The target was the divalent-cation tolerance protein CutA from an unclassified Campylobacter.

Target sequence: MIVLSTTASKKEAKALGKLLLEKRLVTCVQRLKIKSMYRWENTLCKAKEYLLILKTTKENLNELESIVKANHSYEVPQFVALKADFISKEYKKWLEKECKSVKNSKKNKA

Starting antibody Fv, numbered sequentially along each chain: VH: QVQLKESGPGLVQPSQTLSLTCTVSGFSLTEYFVNWVRQATGRGLEWMGGVFTIVFTEYNSALKSRLTITRDTSKSQVFLKMHSLQSEDTATYYCARLVPTNPRIGYTFDAWGQGTTVTVSS VL: DIQMTQSPASLSASLGETVTIECRASEDISNKLAWYQQKPGKSPQLLIYNAKKLETGVPSRFSGSGSGTQYSLKINSLQSEDVASYFCQHSYDFPFTFGGGTKLELK

All structures and effects were computed by comparing predicted interfaces, and none was measured.

## Round 1

Heavy F56A + light Y92G removed two rings: heavy Phe56 had rested against target Lys11 and Glu12, and light Tyr92 against target Lys46, Ala47 and Lys48. The variant greatly reduced predicted binding relative to the reference, the best design so far and initially the starting Fv. It could not be placed reliably; lost packing at either site may have been responsible.

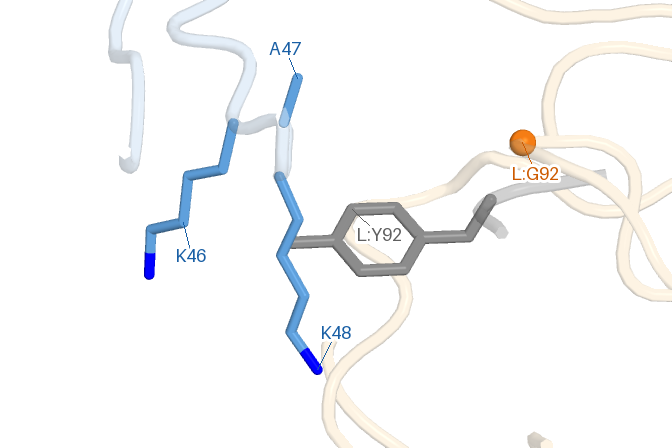
Light Y92G, overlaid on the earlier pose, near target Lys46, Ala47 and Lys48 (old side chain gray, new orange, target blue). Throughout, dashed lines are the polar contacts of just the one model drawn; the text counts only contacts that most of the models share.

## Round 2

Heavy F33A+Y107E replaced Phe33, which lay against target Ser73, and Tyr107, which hydrogen-bonded to that serine's backbone. The pair left the predicted hold far looser than the reference's. The pose was uncertain, but both edits plausibly withdrew support from the same target loop.

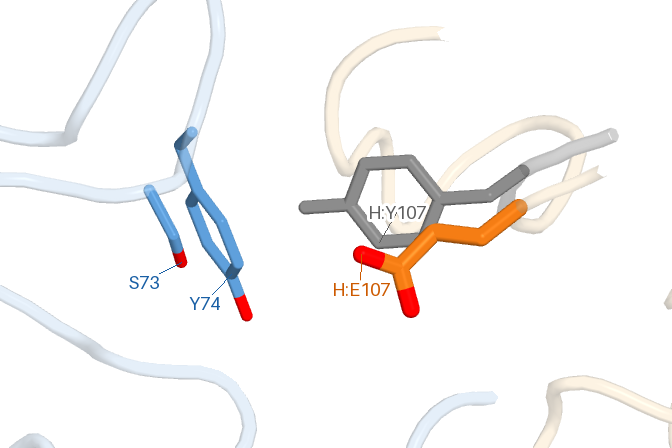
Heavy Y107E beside target Ser73 and Tyr74.

## Round 3

Heavy T57W+I105T altered Thr57, whose backbone hydrogen-bonded to target Lys11, and Ile105, which contacted target Ala8. This binder was predicted to engage less tightly than the reference. No dependable pose emerged to distinguish crowding by tryptophan from a loss of nonpolar contact.

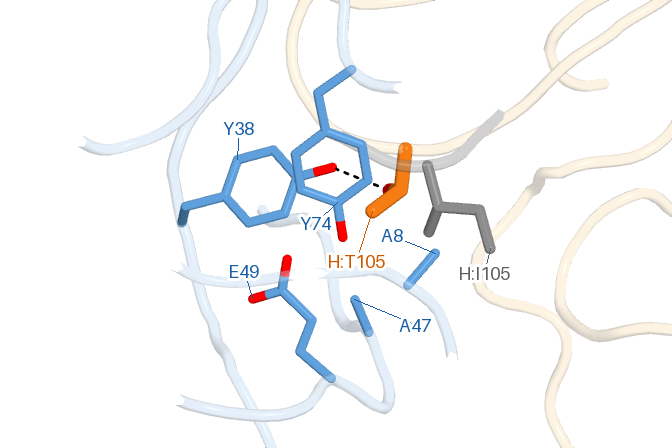
Heavy I105T among target Ala8, Tyr38, Ala47, Glu49 and Tyr74.

## Round 4

Heavy F33I+T101A changed the ring against target Ser73 and a threonine that grazed target Trp40. The computed effect on binding, judged against the reference, was a large reduction. The geometry was unresolved, although a branched isoleucine may have fitted the ring's place poorly.

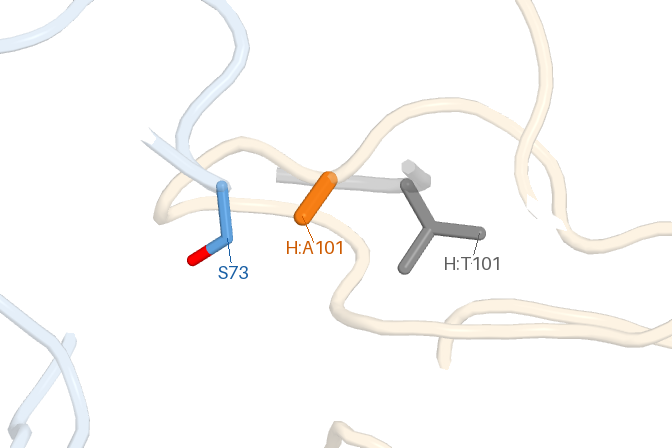
Heavy T101A, overlaid on the earlier pose, with target Ser73.

## Round 5

Light K53R+F94S replaced Lys53, salt-bridged to target Glu41, and Phe94, which leaned on target Ser9. The modelled association was much weaker than in the reference. No reliable pose was found. Because arginine preserved the charge, the lost ring seemed the likelier cause, though neither edit was tested alone.

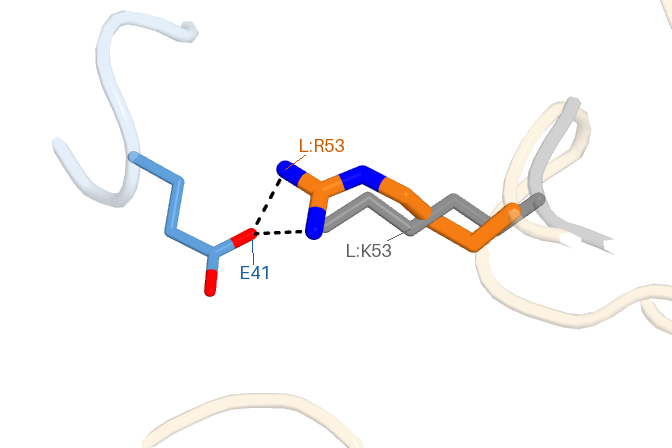
Light K53R beside target Glu41.

## Round 6

Light E27I+D93S removed two acids: Glu27 had paired with target Lys48, while Asp93 had only brushed target Ala8 and Lys48. The predicted effect was about neutral, and the reference was retained. Neither new residue made a stable contact, and packing was lost between light Tyr92 and target Lys48 and between light Phe94 and target Ser9. The Glu27 bridge appeared dispensable, as exposed ion pairs often are.

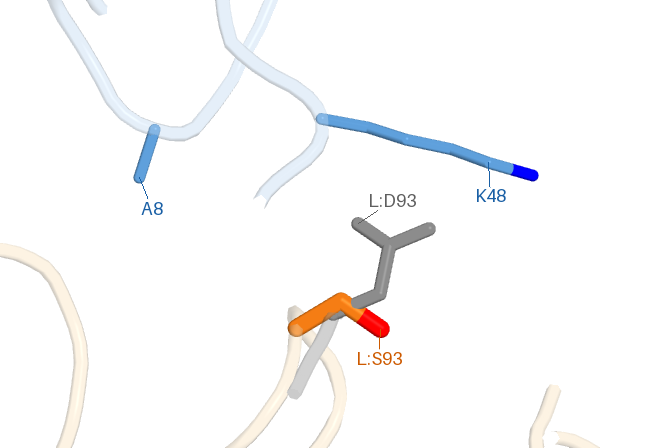
Light D93S near target Ala8 and Lys48.

## Round 7

Heavy F33R alone replaced the ring lying against target Ser73. It improved predicted binding and became the reference. Arg33 kept that packing and added a hydrogen bond to the serine's backbone. Heavy Thr53 also reached Ser73, and heavy Pro103 gained a backbone hydrogen bond with target Glu75, while heavy Arg104 lost its bond to target Thr6. Arginine probably suited this loop by combining a long stem for packing with donors for a backbone carbonyl, which alanine and isoleucine lacked.

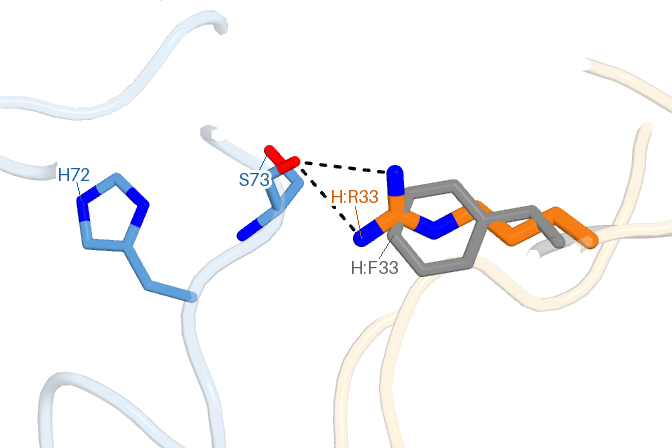
Heavy F33R beside target His72 and Ser73.

## Round 8

Heavy F56E put an acid in place of the ring that now touched target Lys11, Glu12 and Ser73. It left the modelled grip far looser than the reference's. The variant's placement was uncertain; lost aromatic packing and a negative charge near Glu12 were both plausible causes.

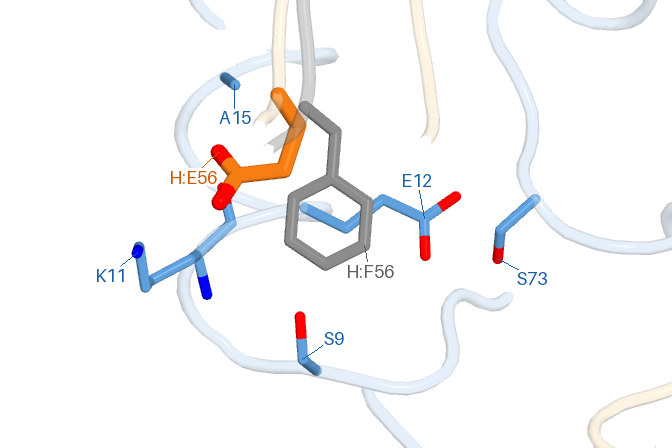
Heavy F56E among target Ser9, Lys11, Glu12, Ala15 and Ser73.

## Round 9

In heavy R104K + light F94Y, the original arginine had contacted target Tyr38 and Tyr74 and salt-bridged to Glu49, and the phenylalanine had met target Ser9. The variant was predicted to engage more tightly than the reference, and both edits were carried forward. Heavy Lys104 and light Tyr94 reproduced those contacts, preserving a cation and a ring. The contacts neither explained the gain nor assigned it to one edit.

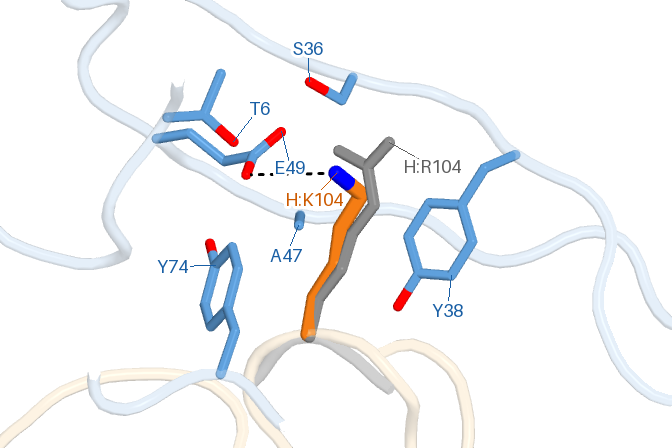
Heavy R104K with target residues including Tyr38, Glu49 and Tyr74.

## Round 10

Heavy P103A+I105S changed Pro103, which sat against target Trp40 and Val76 and shared backbone hydrogen bonds with Glu75 and Val76, and Ile105, next to target Ala8. The computed effect, judged against the reference, was a reduction in binding. Ala103 kept the proline's contacts and heavy Asn102 gained packing with Trp40, but Ser105 left Ala8 and only skimmed target Tyr38, Ala47 and Tyr74. As in round 3, a small polar residue at 105 was suspect, although lost proline rigidity could also have contributed.

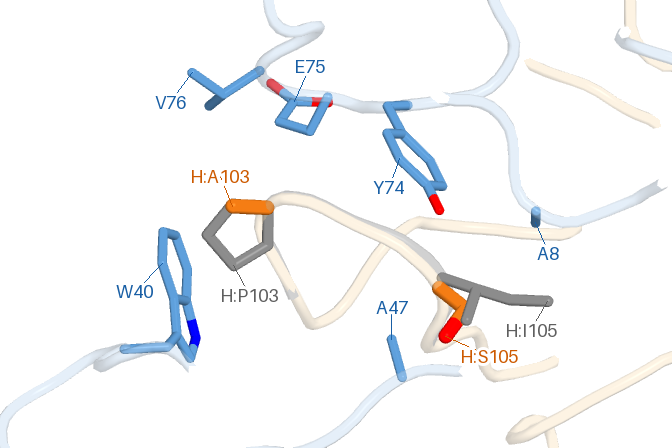
Heavy P103A+I105S with target residues including Ala8, Trp40, Glu75 and Val76.

## Round 11

Heavy F56R substituted a cation for the ring against target Lys11 and Glu12. The predicted association was much weaker than in the reference. Arg56 salt-bridged to Glu12, contacted target Ala70, Asn71 and His72, and hydrogen-bonded to Ser73 and the Asn71 backbone. However, the pose shifted: heavy Arg33 traded its hold on Ser73 for a bridge to target Glu75, and heavy Thr53 lost Asn71. The new interactions apparently could not compensate for the missing ring and the rearrangement.

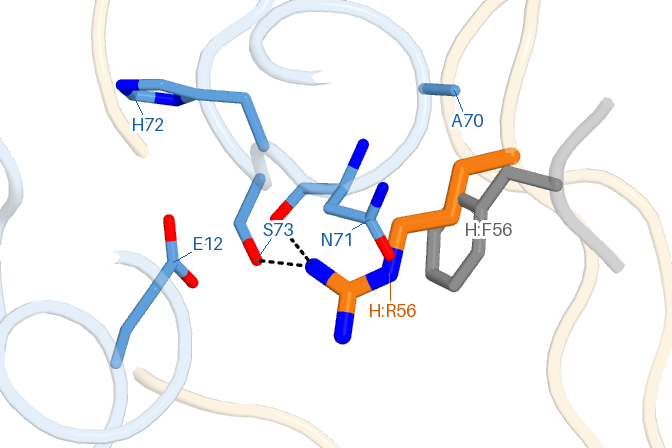
Heavy F56R near target Glu12 and Ala70 through Ser73, with the old binder overlaid on the new pose.

## Round 12

Heavy N102Y + light Y92L replaced an asparagine that touched and hydrogen-bonded to target Tyr38, and a tyrosine lying along target Ala47 and Lys48. The predicted effect on binding was strongly negative. No trustworthy pose resulted. A bulky ring at heavy 102 may have disrupted the fit with Tyr38, but that edit was not isolated.

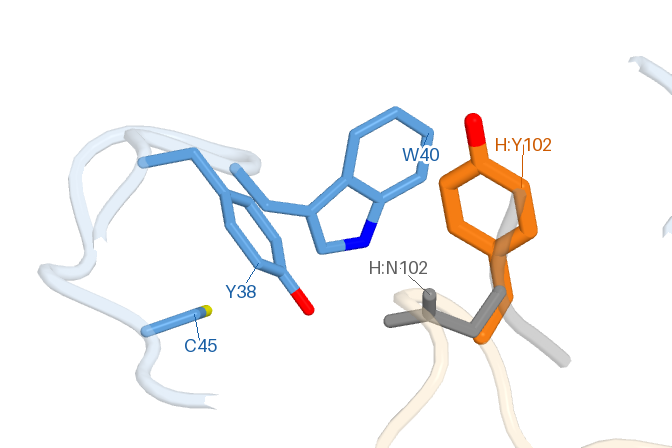
Heavy N102Y near target Tyr38, Trp40 and Cys45.

## Round 13

Heavy I54E + light D93E changed an isoleucine that grazed target Asn71 and an aspartate that by now salt-bridged to target Lys48. The pair improved predicted binding and entered the reference. Heavy Glu54 still only grazed Asn71, and light Glu93 kept the bridge. The contacts left the gain unexplained; a longer reach toward Lys48 or a more polar interface rim might have helped.

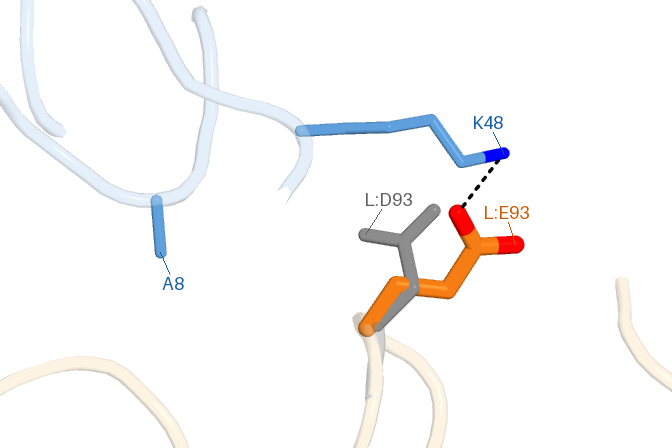
Light D93E near target Ala8 and Lys48.

## Round 14

Heavy I105L + light Y92D replaced the isoleucine against target Ala8 and the tyrosine against target Ala47 and Lys48. The predicted hold stayed about as it was, and neither edit was kept. Heavy Leu105 maintained the Ala8 contact, whereas light Asp92 scarcely reached target Lys46. Light Ser30 and Lys32 each lost an interaction with Lys46, but light Ser30 and Asn31 gained target Cys45 and Thr43, respectively, and heavy Arg33 bonded to the target His72 backbone. These gains may have offset the ring's removal.

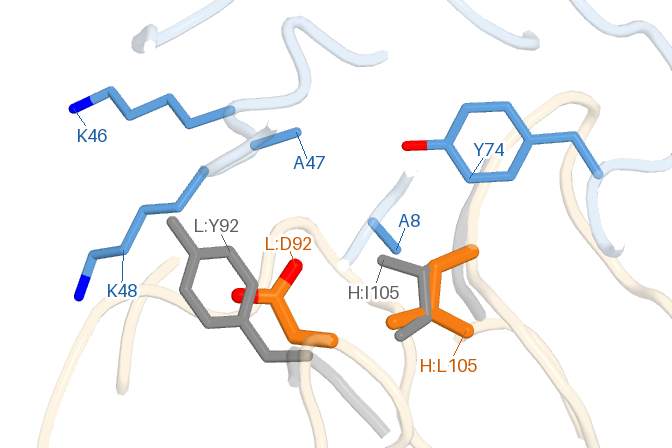
Heavy I105L + light Y92D with target Ala8, Lys46, Ala47, Lys48 and Tyr74.

## Round 15

Heavy F56E was applied to the updated reference, where Phe56 still met target Lys11 and Glu12. This binder was predicted to engage far less tightly. Glu56 touched both residues but brought its charge close to Glu12, while heavy Glu58 lost its bridge to Lys11 and heavy Val55 lost target Leu19. Repulsion probably contributed, but since arginine also fared badly, the broader preference seemed to be for an uncharged packing surface.

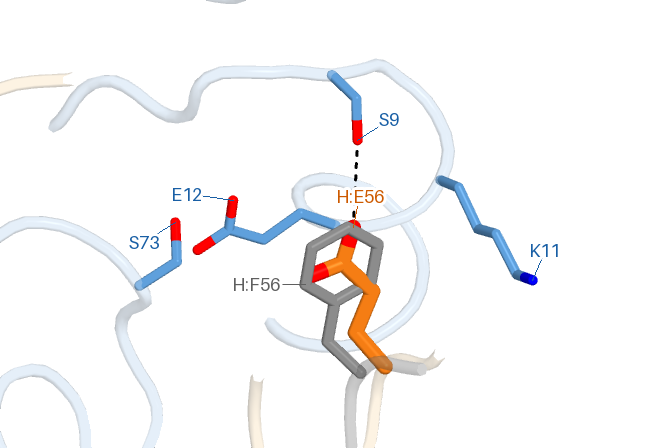
Heavy F56E beside target Ser9, Lys11, Glu12 and Ser73.

## Round 16

Heavy V55D replaced a valine nestled against target Ala15 and Leu19. The computed effect on binding, judged against the reference, was a large reduction. The pose was unreliable, but pressing a carboxylate onto this nonpolar helix face would likely have stripped its water without supplying a partner.

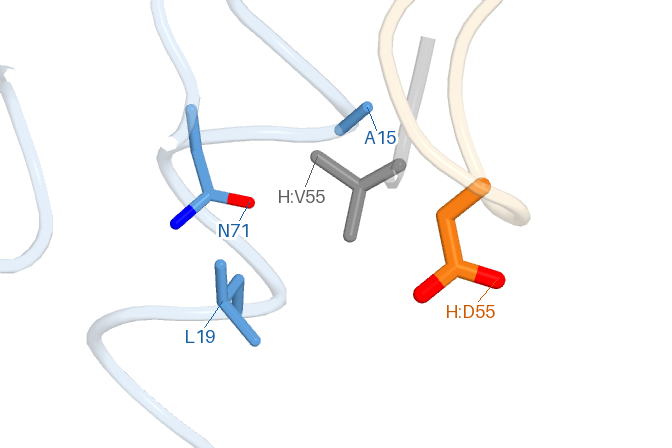
Heavy V55D near target Ala15, Leu19 and Asn71.

## Round 17

Heavy I105L alone exchanged the isoleucine touching target Ala8 for its isomer. The modelled association was about as strong as in the reference, which was retained. Leu105 preserved the contact, although light Lys32 lost its hydrogen bond to the target Lys46 backbone. Nonpolar bulk appeared to matter more here than branching.

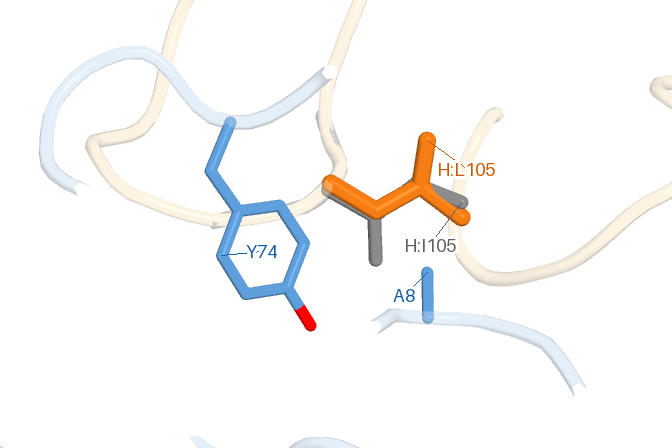
Heavy I105L beside target Ala8 and Tyr74.

## Final design and target preferences

The best design carried heavy F33R+I54E+R104K and light D93E+F94Y, and its predicted binding was far better than the starting Fv's.

Final sequence: VH: QVQLKESGPGLVQPSQTLSLTCTVSGFSLTEYRVNWVRQATGRGLEWMGGVFTEVFTEYNSALKSRLTITRDTSKSQVFLKMHSLQSEDTATYYCARLVPTNPKIGYTFDAWGQGTTVTVSS VL: DIQMTQSPASLSASLGETVTIECRASEDISNKLAWYQQKPGKSPQLLIYNAKKLETGVPSRFSGSGSGTQYSLKINSLQSEDVASYFCQHSYEYPFTFGGGTKLELK

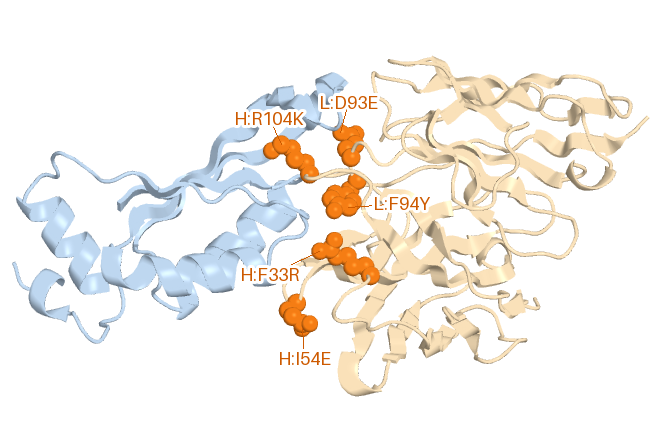
The final complex, with the target pale blue, the binder pale orange and side chains differing from the start as orange spheres.

The predictions most clearly favored three heavy-chain features: arginine at 33 to bond with the target Ser73 backbone, a nonpolar residue at 55 against target Ala15 and Leu19, and phenylalanine at 56 against target Lys11 and Glu12. Less direct evidence supported heavy Asn102 at target Tyr38, a cation at heavy 104 facing target Glu49, isoleucine or leucine at heavy 105 against target Ala8, and heavy Tyr107 at target Ser73. On the light chain, the favored designs had a ring at 94 beside target Ser9 and an acid at 93 near target Lys48, while light Glu27 and Tyr92 each appeared replaceable in one pairing.

The predictions disfavored an acid at heavy 55, either charge at heavy 56 and, more tentatively, small polar residues at heavy 105. Additional polar contacts were not favored when they came with a shifted pose that broke the hold of heavy Arg33 on target Ser73.